Student: The target is a WYL domain-containing protein from Bacillaceae, possibly just one domain of it: MNSTFKCCLEQQTPVEIIYLAANGHITQRTILIKGINGHTVRARCLLRNQERTFKLNHILAARMVKGRRTESA

The starting binder is a nanobody: EVQLVESGGGVVQPGGSLRLSCAASGSISNIKAMAWYRQAPGKQRELVALIYGDWPEHSADSVKGRFTISRVNAKDTVYLQMNSLRPEDTALYYCYMSIREYDHDYSYWGQGTLVTVSS

A model of the two together, with the target as the first chain:
């Protein structure tokens, strides 16, 4: 997972993640990574165009956006 | 009102198998996620397995290779096949579902079904 995030940070490539929130809700988000700090990822959430911090151990899955455009609603 | 109803829990010996199922008691459409959580006595609730849209299935490291989550196509029913059960799998198992309606996400939780693994 960390090599995917490092690659996406360096190339500014959007990544889709499945995130386990602290309240137990599970969401899919498309993010643009801005920084990786030990246990967290600082990123811009493209749906809301807001910067957020995500806990690495709560990111359940990640995949690079390839061959398809990811469009914010 | 909509309730998630789990079934299939019970008492089983180590090495045994159980299959949990969960169904909605009312109408739910546009389900995005289906998951199983568990909570053992004195521990925090933890995610066990997840189906989210077209993503590959996810399962916790502690159950990987032993538990399989599945759903029947176009049904609001999710299953957890639990194989090679161990005493540490003893817990109350909760069903979780989430939906996207318009621009808002809604989450539903079951009341839980007890799984006890002991001789």
């Amino acid at each position: 997972m960390n090599s995917t995030f490092k690659c996406c940070l360096e190339q500014q490539t959007p990544v889709e993640i499945i995130y386990l929130a602290a309240n137990g809700h599970i969401t899919q988000r498309t993010i643009l990574i801005k920084g990786i700090n030990g246990h967290t990822v600082r990123a811009r959430c493209l749906l809301r165009n807001q910067e957020r911090t995500f806990k690495l151990n709560h990111i359940l899955a990640a995949r690079m956006v390839k061959g398809r455009r990811t469009e914010s609603a | 009102e909509v309730q998630l109803v789990e079934s299939g829990g019970g008492v089983v010996q180590p090495g045994g198998s159980l299959r949990l199922s969960c169904a909605a008691s009312g109408s739910i459409s546009n389900i995005k996620a289906m998951a199983w959580y568990r909570q053992a006595p004195g521990k925090q609730r933890e995610l066990v397995a997840l189906i989210y849209g077209d993503w590959p299935e996810h399962s916790a490291d502690s159950v990987k290779g032993r538990f399989t989550i599945s759903r029947v196509n176009a049904k609001d029913t999710v299953y957890l096949q639990m194989n090679s059960l161990r005493p540490e799998d003893t817990a109350l198992y909760y069903c979780y579902m989430s939906i996207r309606e318009y621009d808002h996400d809604y989450s539903y939780w079951g009341q839980g079904t007890l799984v006890t693994v002991s001789s």

How does it sit?

Tutor: It covers a largely hydrophobic patch of the target's strands. Numbering each chain sequentially, binder Y37, L47, L50, Y52 and Y96 gather around target I26. In CDR2, W55 lies across target E16 to I18, Q28 and A61 to R63, while D54 forms a salt bridge with R63. All structures and binding effects here are computed, not measured, and may be mistaken.

Student: What does the first round's replacement, Y52->N in CDR2, do?

Tutor: Predicted affinity decreases. Tyrosine rests against target I18, I26, T27 and Q28 and hydrogen-bonds to the Q28 backbone. Asparagine only grazes I18 and Q28, probably too small to fill the space. New CDR3 contacts with target Q28, L47 and R48 do not compensate.

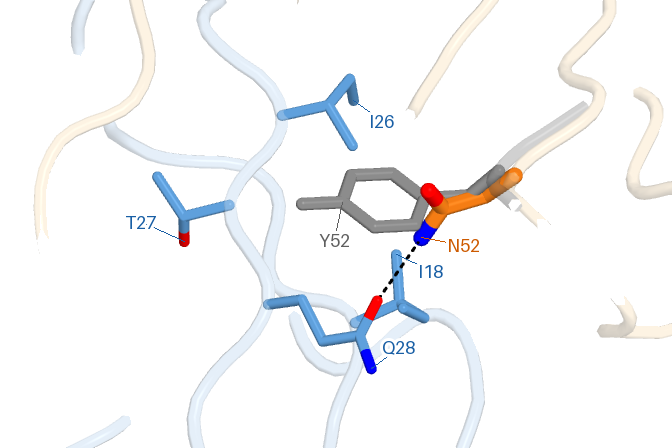
Y52->N beside target I18, I26, T27 and Q28, with the old side chain gray, the new one orange and target residues blue. Dashes in these pictures mark polar contacts in a single prediction; the description keeps to bonds found in a majority of the models.

Student: And W55->M, in the same loop?

Tutor: A large predicted loss. Tryptophan spans a broad surface and hydrogen-bonds to target Q28; with methionine, no reliable binding arrangement emerges. A thin, flexible chain presumably cannot stand in for that wide ring.

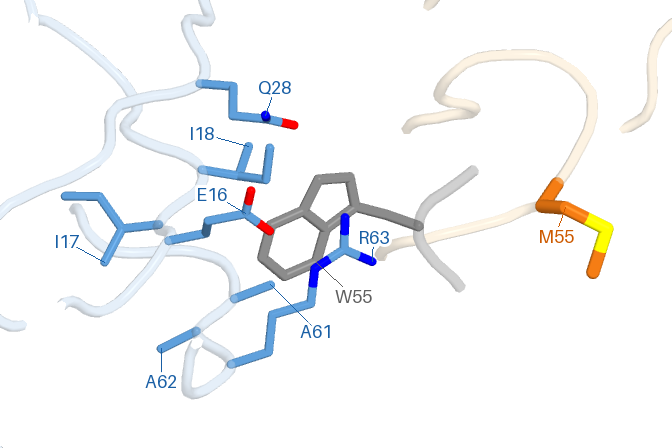
W55->M laid onto the parent's pose, with target E16, I17, I18, Q28, A61, A62 and R63.

Student: What about L50->I, also in CDR2?

Tutor: Predicted affinity decreases sharply. Leucine sits against target I26, but the isoleucine variant cannot be placed with confidence. The two are similarly hydrophobic, so branching nearer the backbone may be the problem.

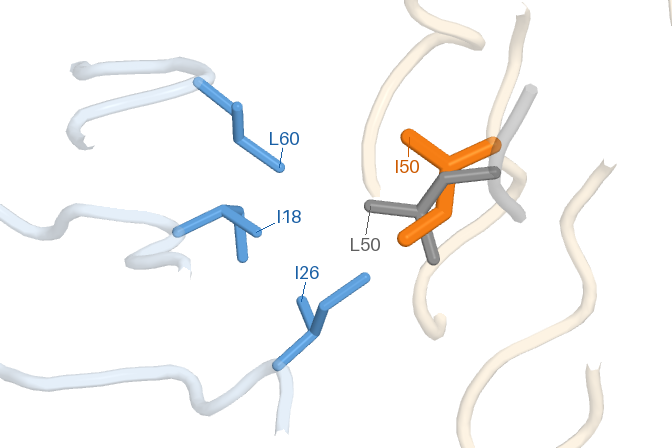
L50->I near target I18, I26 and L60.

Student: How does H58->I fare?

Tutor: Predicted affinity is about unchanged, so the parent stays. This CDR2 histidine touches target L60 and hydrogen-bonds to its backbone. Isoleucine leans on A61 instead, and binder S107 gains a hydrogen bond to target H25. The original bond seems dispensable.

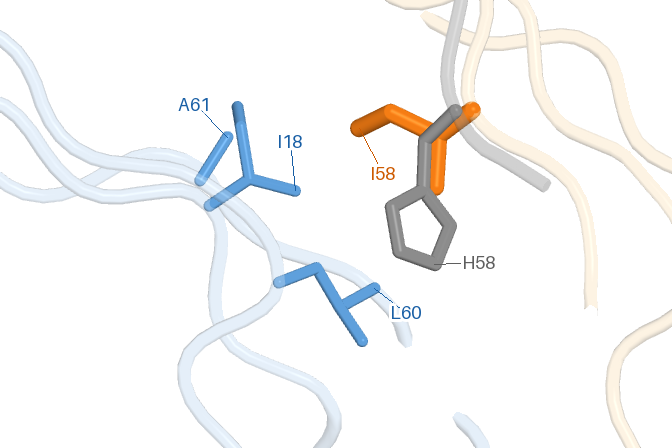
H58->I with target I18, L60 and A61.

Student: What about E57->I, H58->Y and D103->N together?

Tutor: Predicted affinity increases, and this becomes the parent. Position 57 has no lasting target contact either way. Y58 keeps the packing on target L60 without the hydrogen bond. In CDR3, N103 meets target L47 and makes a backbone hydrogen bond to R48, where aspartate had no stable contact. This round cannot show which replacement deserves the credit.

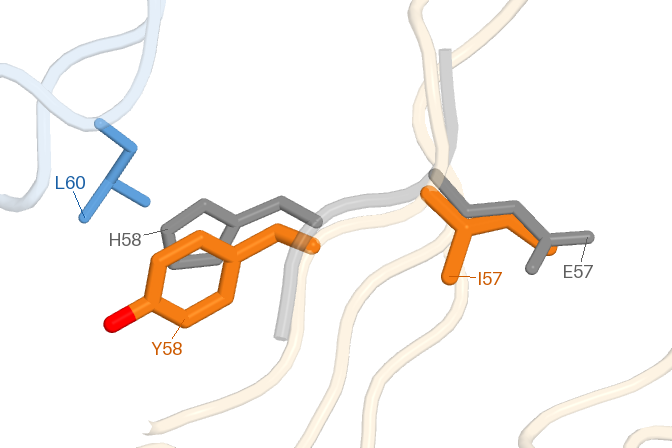
H58->Y and E57->I, with target L60.

Student: Next, Y58->W, Y96->V and R100->G?

Tutor: There is no clear predicted change, and none is kept. W58 still meets target L60. In CDR3, valine gives up Y96's packing on target H25 and I26 and its hydrogen bond to the I26 backbone, while glycine drops R100's faint contacts. Some framework contacts go too. The contacts don't explain why so much loss is tolerated.

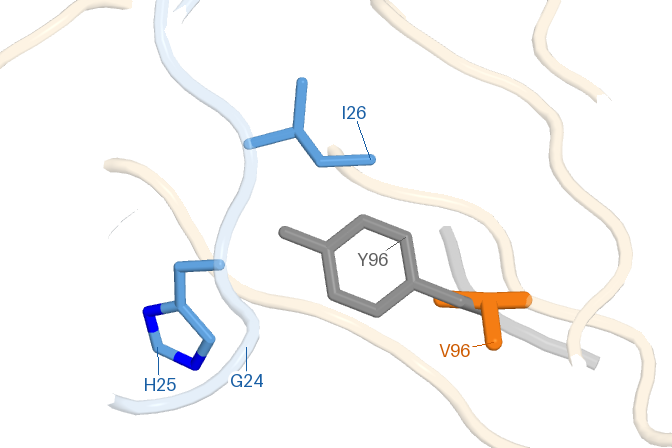
Y96->V beside target G24, H25 and I26.

Student: And R100->L alone?

Tutor: Predicted affinity holds level, leaving the parent in place. Arginine only brushes target Q28 and L47, and leucine makes no persistent contact, so there is apparently little to lose.

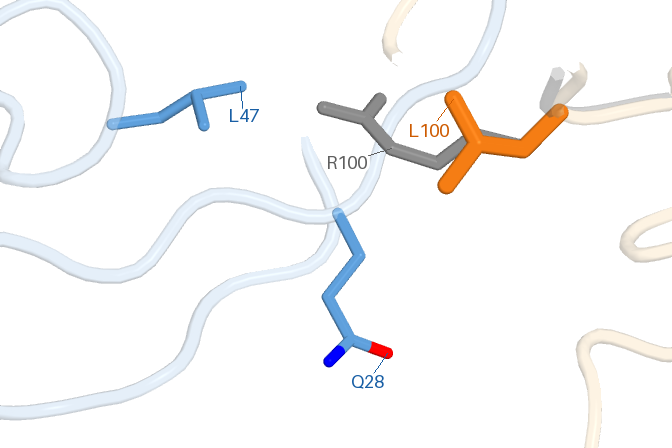
R100->L near target Q28 and L47.

Student: What does N103->S do?

Tutor: It brings neither a predicted gain nor a loss, so N103 stays. Serine still touches target L47 but lacks the backbone hydrogen bond to R48, suggesting that bond adds little.

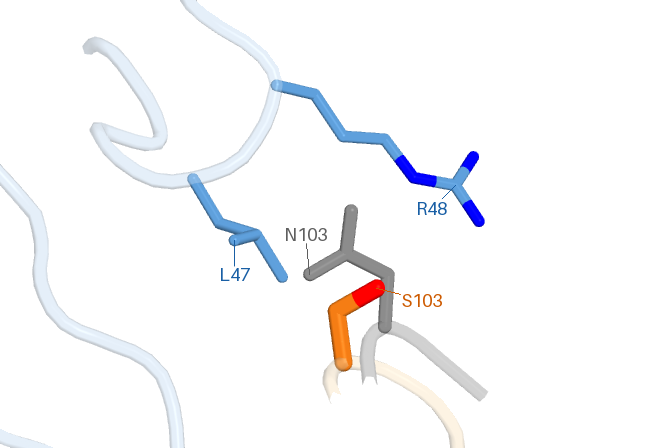
N103->S with target L47 and R48.

Student: How about Y52->D?

Tutor: That is a predicted loss. Aspartate merely skims target I18, I26 and Q28, and tyrosine's bond to the Q28 backbone disappears, although binder K32 now hydrogen-bonds to Q28. As with asparagine, a short polar group seems a poor cover for these isoleucines.

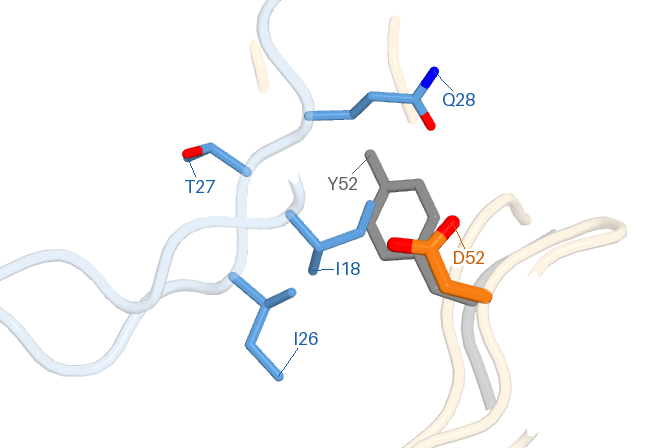
Y52->D with target I18, I26, T27 and Q28.

Student: And Y96->W?

Tutor: Predicted affinity decreases. Tryptophan keeps contact with target I26 but loses H25 and the backbone hydrogen bond, and binder R45 loses its bond to the target N23 backbone. The valine combination shed those too without a clear penalty, so extra bulk may be the trouble.

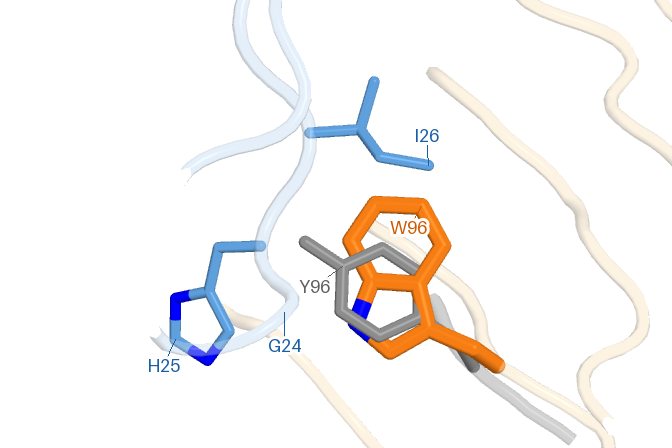
Y96->W beside target G24, H25 and I26.

Student: What happens on reverting with N103->D?

Tutor: Predicted affinity is much the same, and the parent stands. Asparagine's packing and hydrogen bond fade to glancing contacts with target L47 and R48. So N103 alone is unlikely to explain the earlier three-part gain.

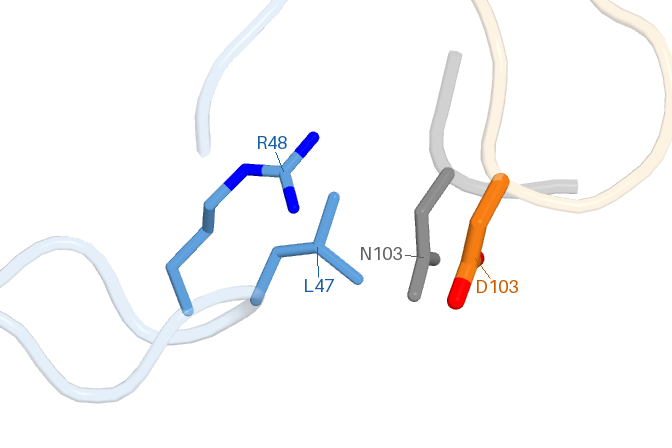
N103->D with target L47 and R48.

Student: What does L50->I do on the current parent?

Tutor: Again there is a large predicted loss. Leucine's packing on target I26 gives way to a complex with no dependable pose, so the sensitivity holds in both backgrounds.

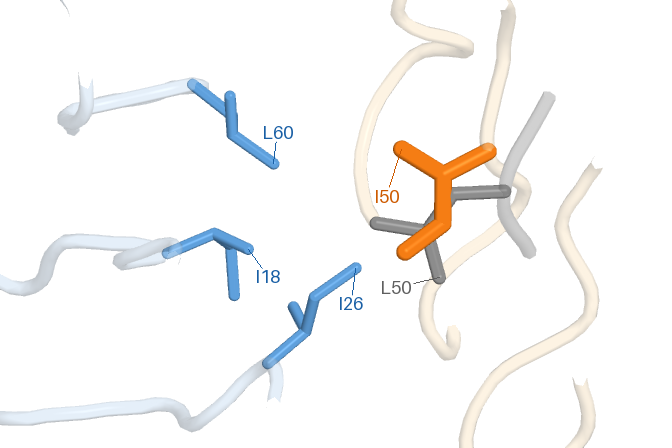
L50->I shown with target I18, I26 and L60.

Student: And S107->H, in CDR3?

Tutor: A predicted gain, which is carried forward. Serine simply touches target H25, whereas histidine both packs against it and hydrogen-bonds to it. A larger ring with polar nitrogens plausibly suits this neighbour on both counts.

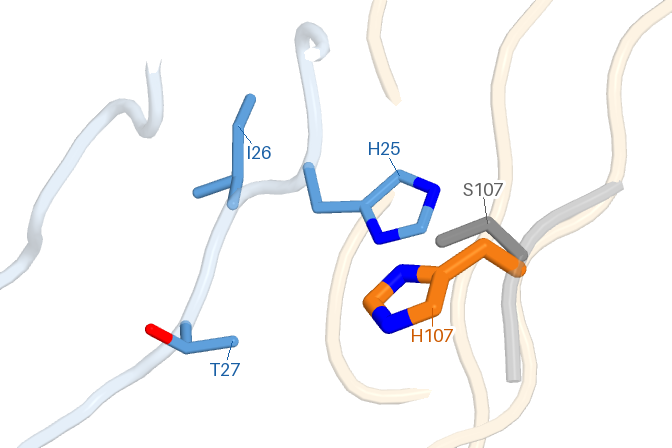
S107->H with target H25, I26 and T27.

Student: What about I99->R, in that loop too?

Tutor: Predicted affinity increases, giving a new parent. Neither residue holds a contact with the target, though binder D105 now settles against target T27. Arginine may favor a different loop shape, but its own contacts offer no explanation.

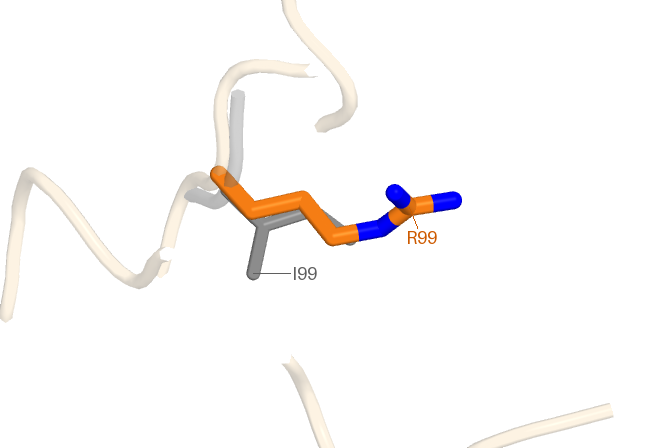
I99->R, with no target residue close enough to draw.

Student: How does Y58->F compare?

Tutor: Predicted affinity hardly moves, so Y58 remains. Both rings lie against target L60, and the hydroxyl appears unnecessary.

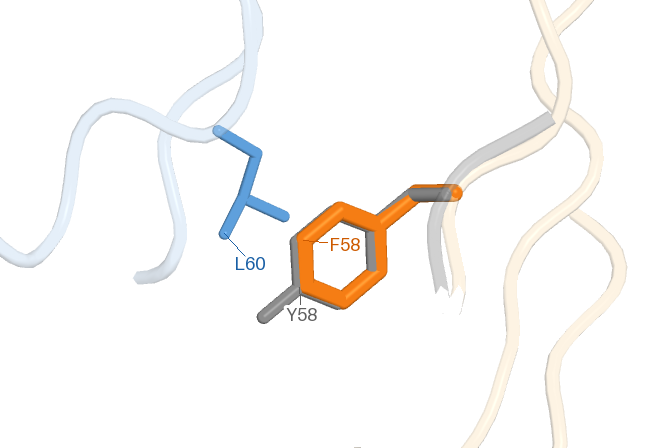
Y58->F beside target L60.

Student: And L50->F?

Tutor: The result is a predicted loss. Phenylalanine reaches beyond target I26 to I18 and L60, and binder A33 and W55 gain contacts. However, binder Y58 leaves target L60, and binder D105 leaves T27. The ring may crowd its neighbours; touching more does not ensure a better fit.

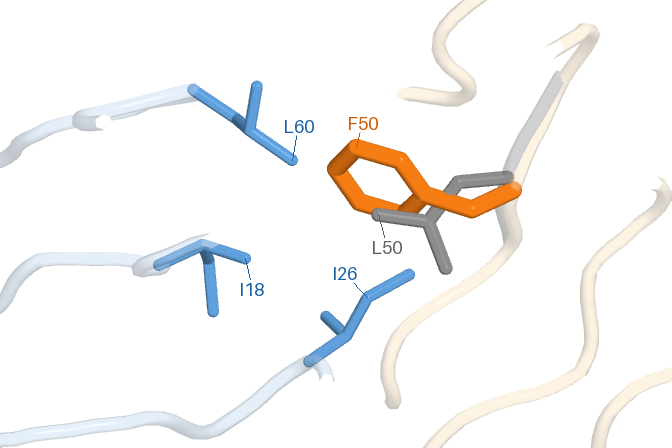
L50->F among target I18, I26 and L60.

Student: What about L50->D, Y52->F and R100->V together?

Tutor: Predicted affinity decreases steeply, and the parent is retained. D50 still meets target I26, but puts a charge against a hydrophobic side chain. F52 keeps tyrosine's packing without the bond to the target Q28 backbone. V100 loses a faint touch on Q28, and binder D105 slips off target T27. Burying aspartate is a plausible cause, but no replacement is isolated.

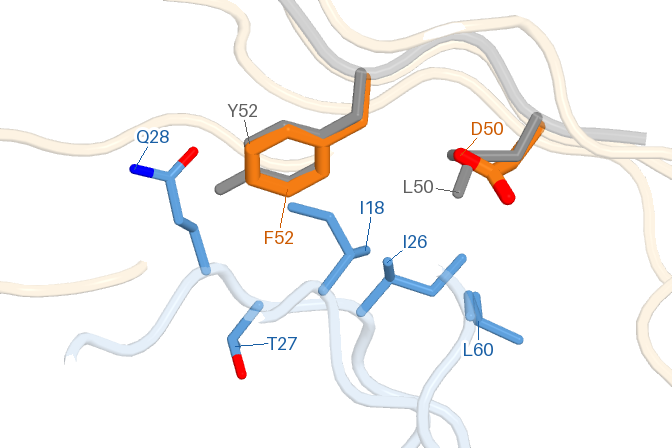
Y52->F and L50->D with target I18, I26, T27, Q28 and L60.

Student: Which design comes out best overall?

Tutor: The one carrying E57->I, H58->Y, I99->R, D103->N and S107->H. It shows a large predicted gain over the start, with a confidently modelled interface. Its sequence is: EVQLVESGGGVVQPGGSLRLSCAASGSISNIKAMAWYRQAPGKQRELVALIYGDWPIYSADSVKGRFTISRVNAKDTVYLQMNSLRPEDTALYYCYMSRREYNHDYHYWGQGTLVTVSS

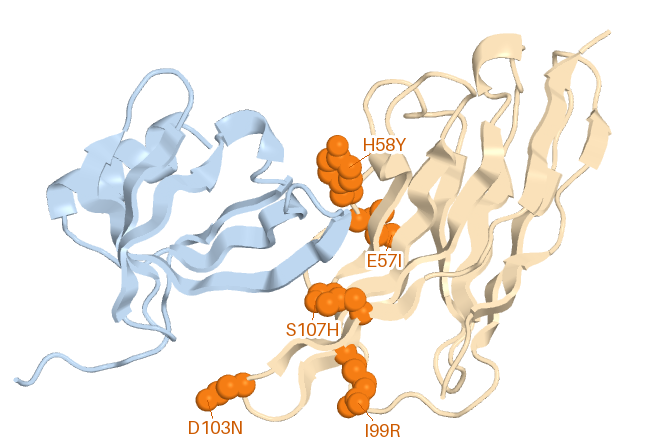
The final complex, with the target pale blue, the binder pale orange and side chains that differ from the start as orange spheres.

Student: So what does this target want from a binder?

Tutor: The predictions favor close-fitting hydrophobic cover around target I18 and I26, edged with hydrogen bonds. On the binder, that means leucine at 50, tyrosine at 52 reaching the target Q28 backbone, and tryptophan's broad ring at 55. Framework Y37 and L47 and the D54 salt bridge to target R63 persist, though no round tests them.

Histidine at 107 is favored against target H25, and arginine at 99 seems to help indirectly. Position 58 accepts several sizeable side chains near target L60, and 100 and 103 look tolerant. The predictions argue against short polar residues at 52, methionine at 55, tryptophan in place of Y96, and isoleucine, phenylalanine or probably a charge at 50.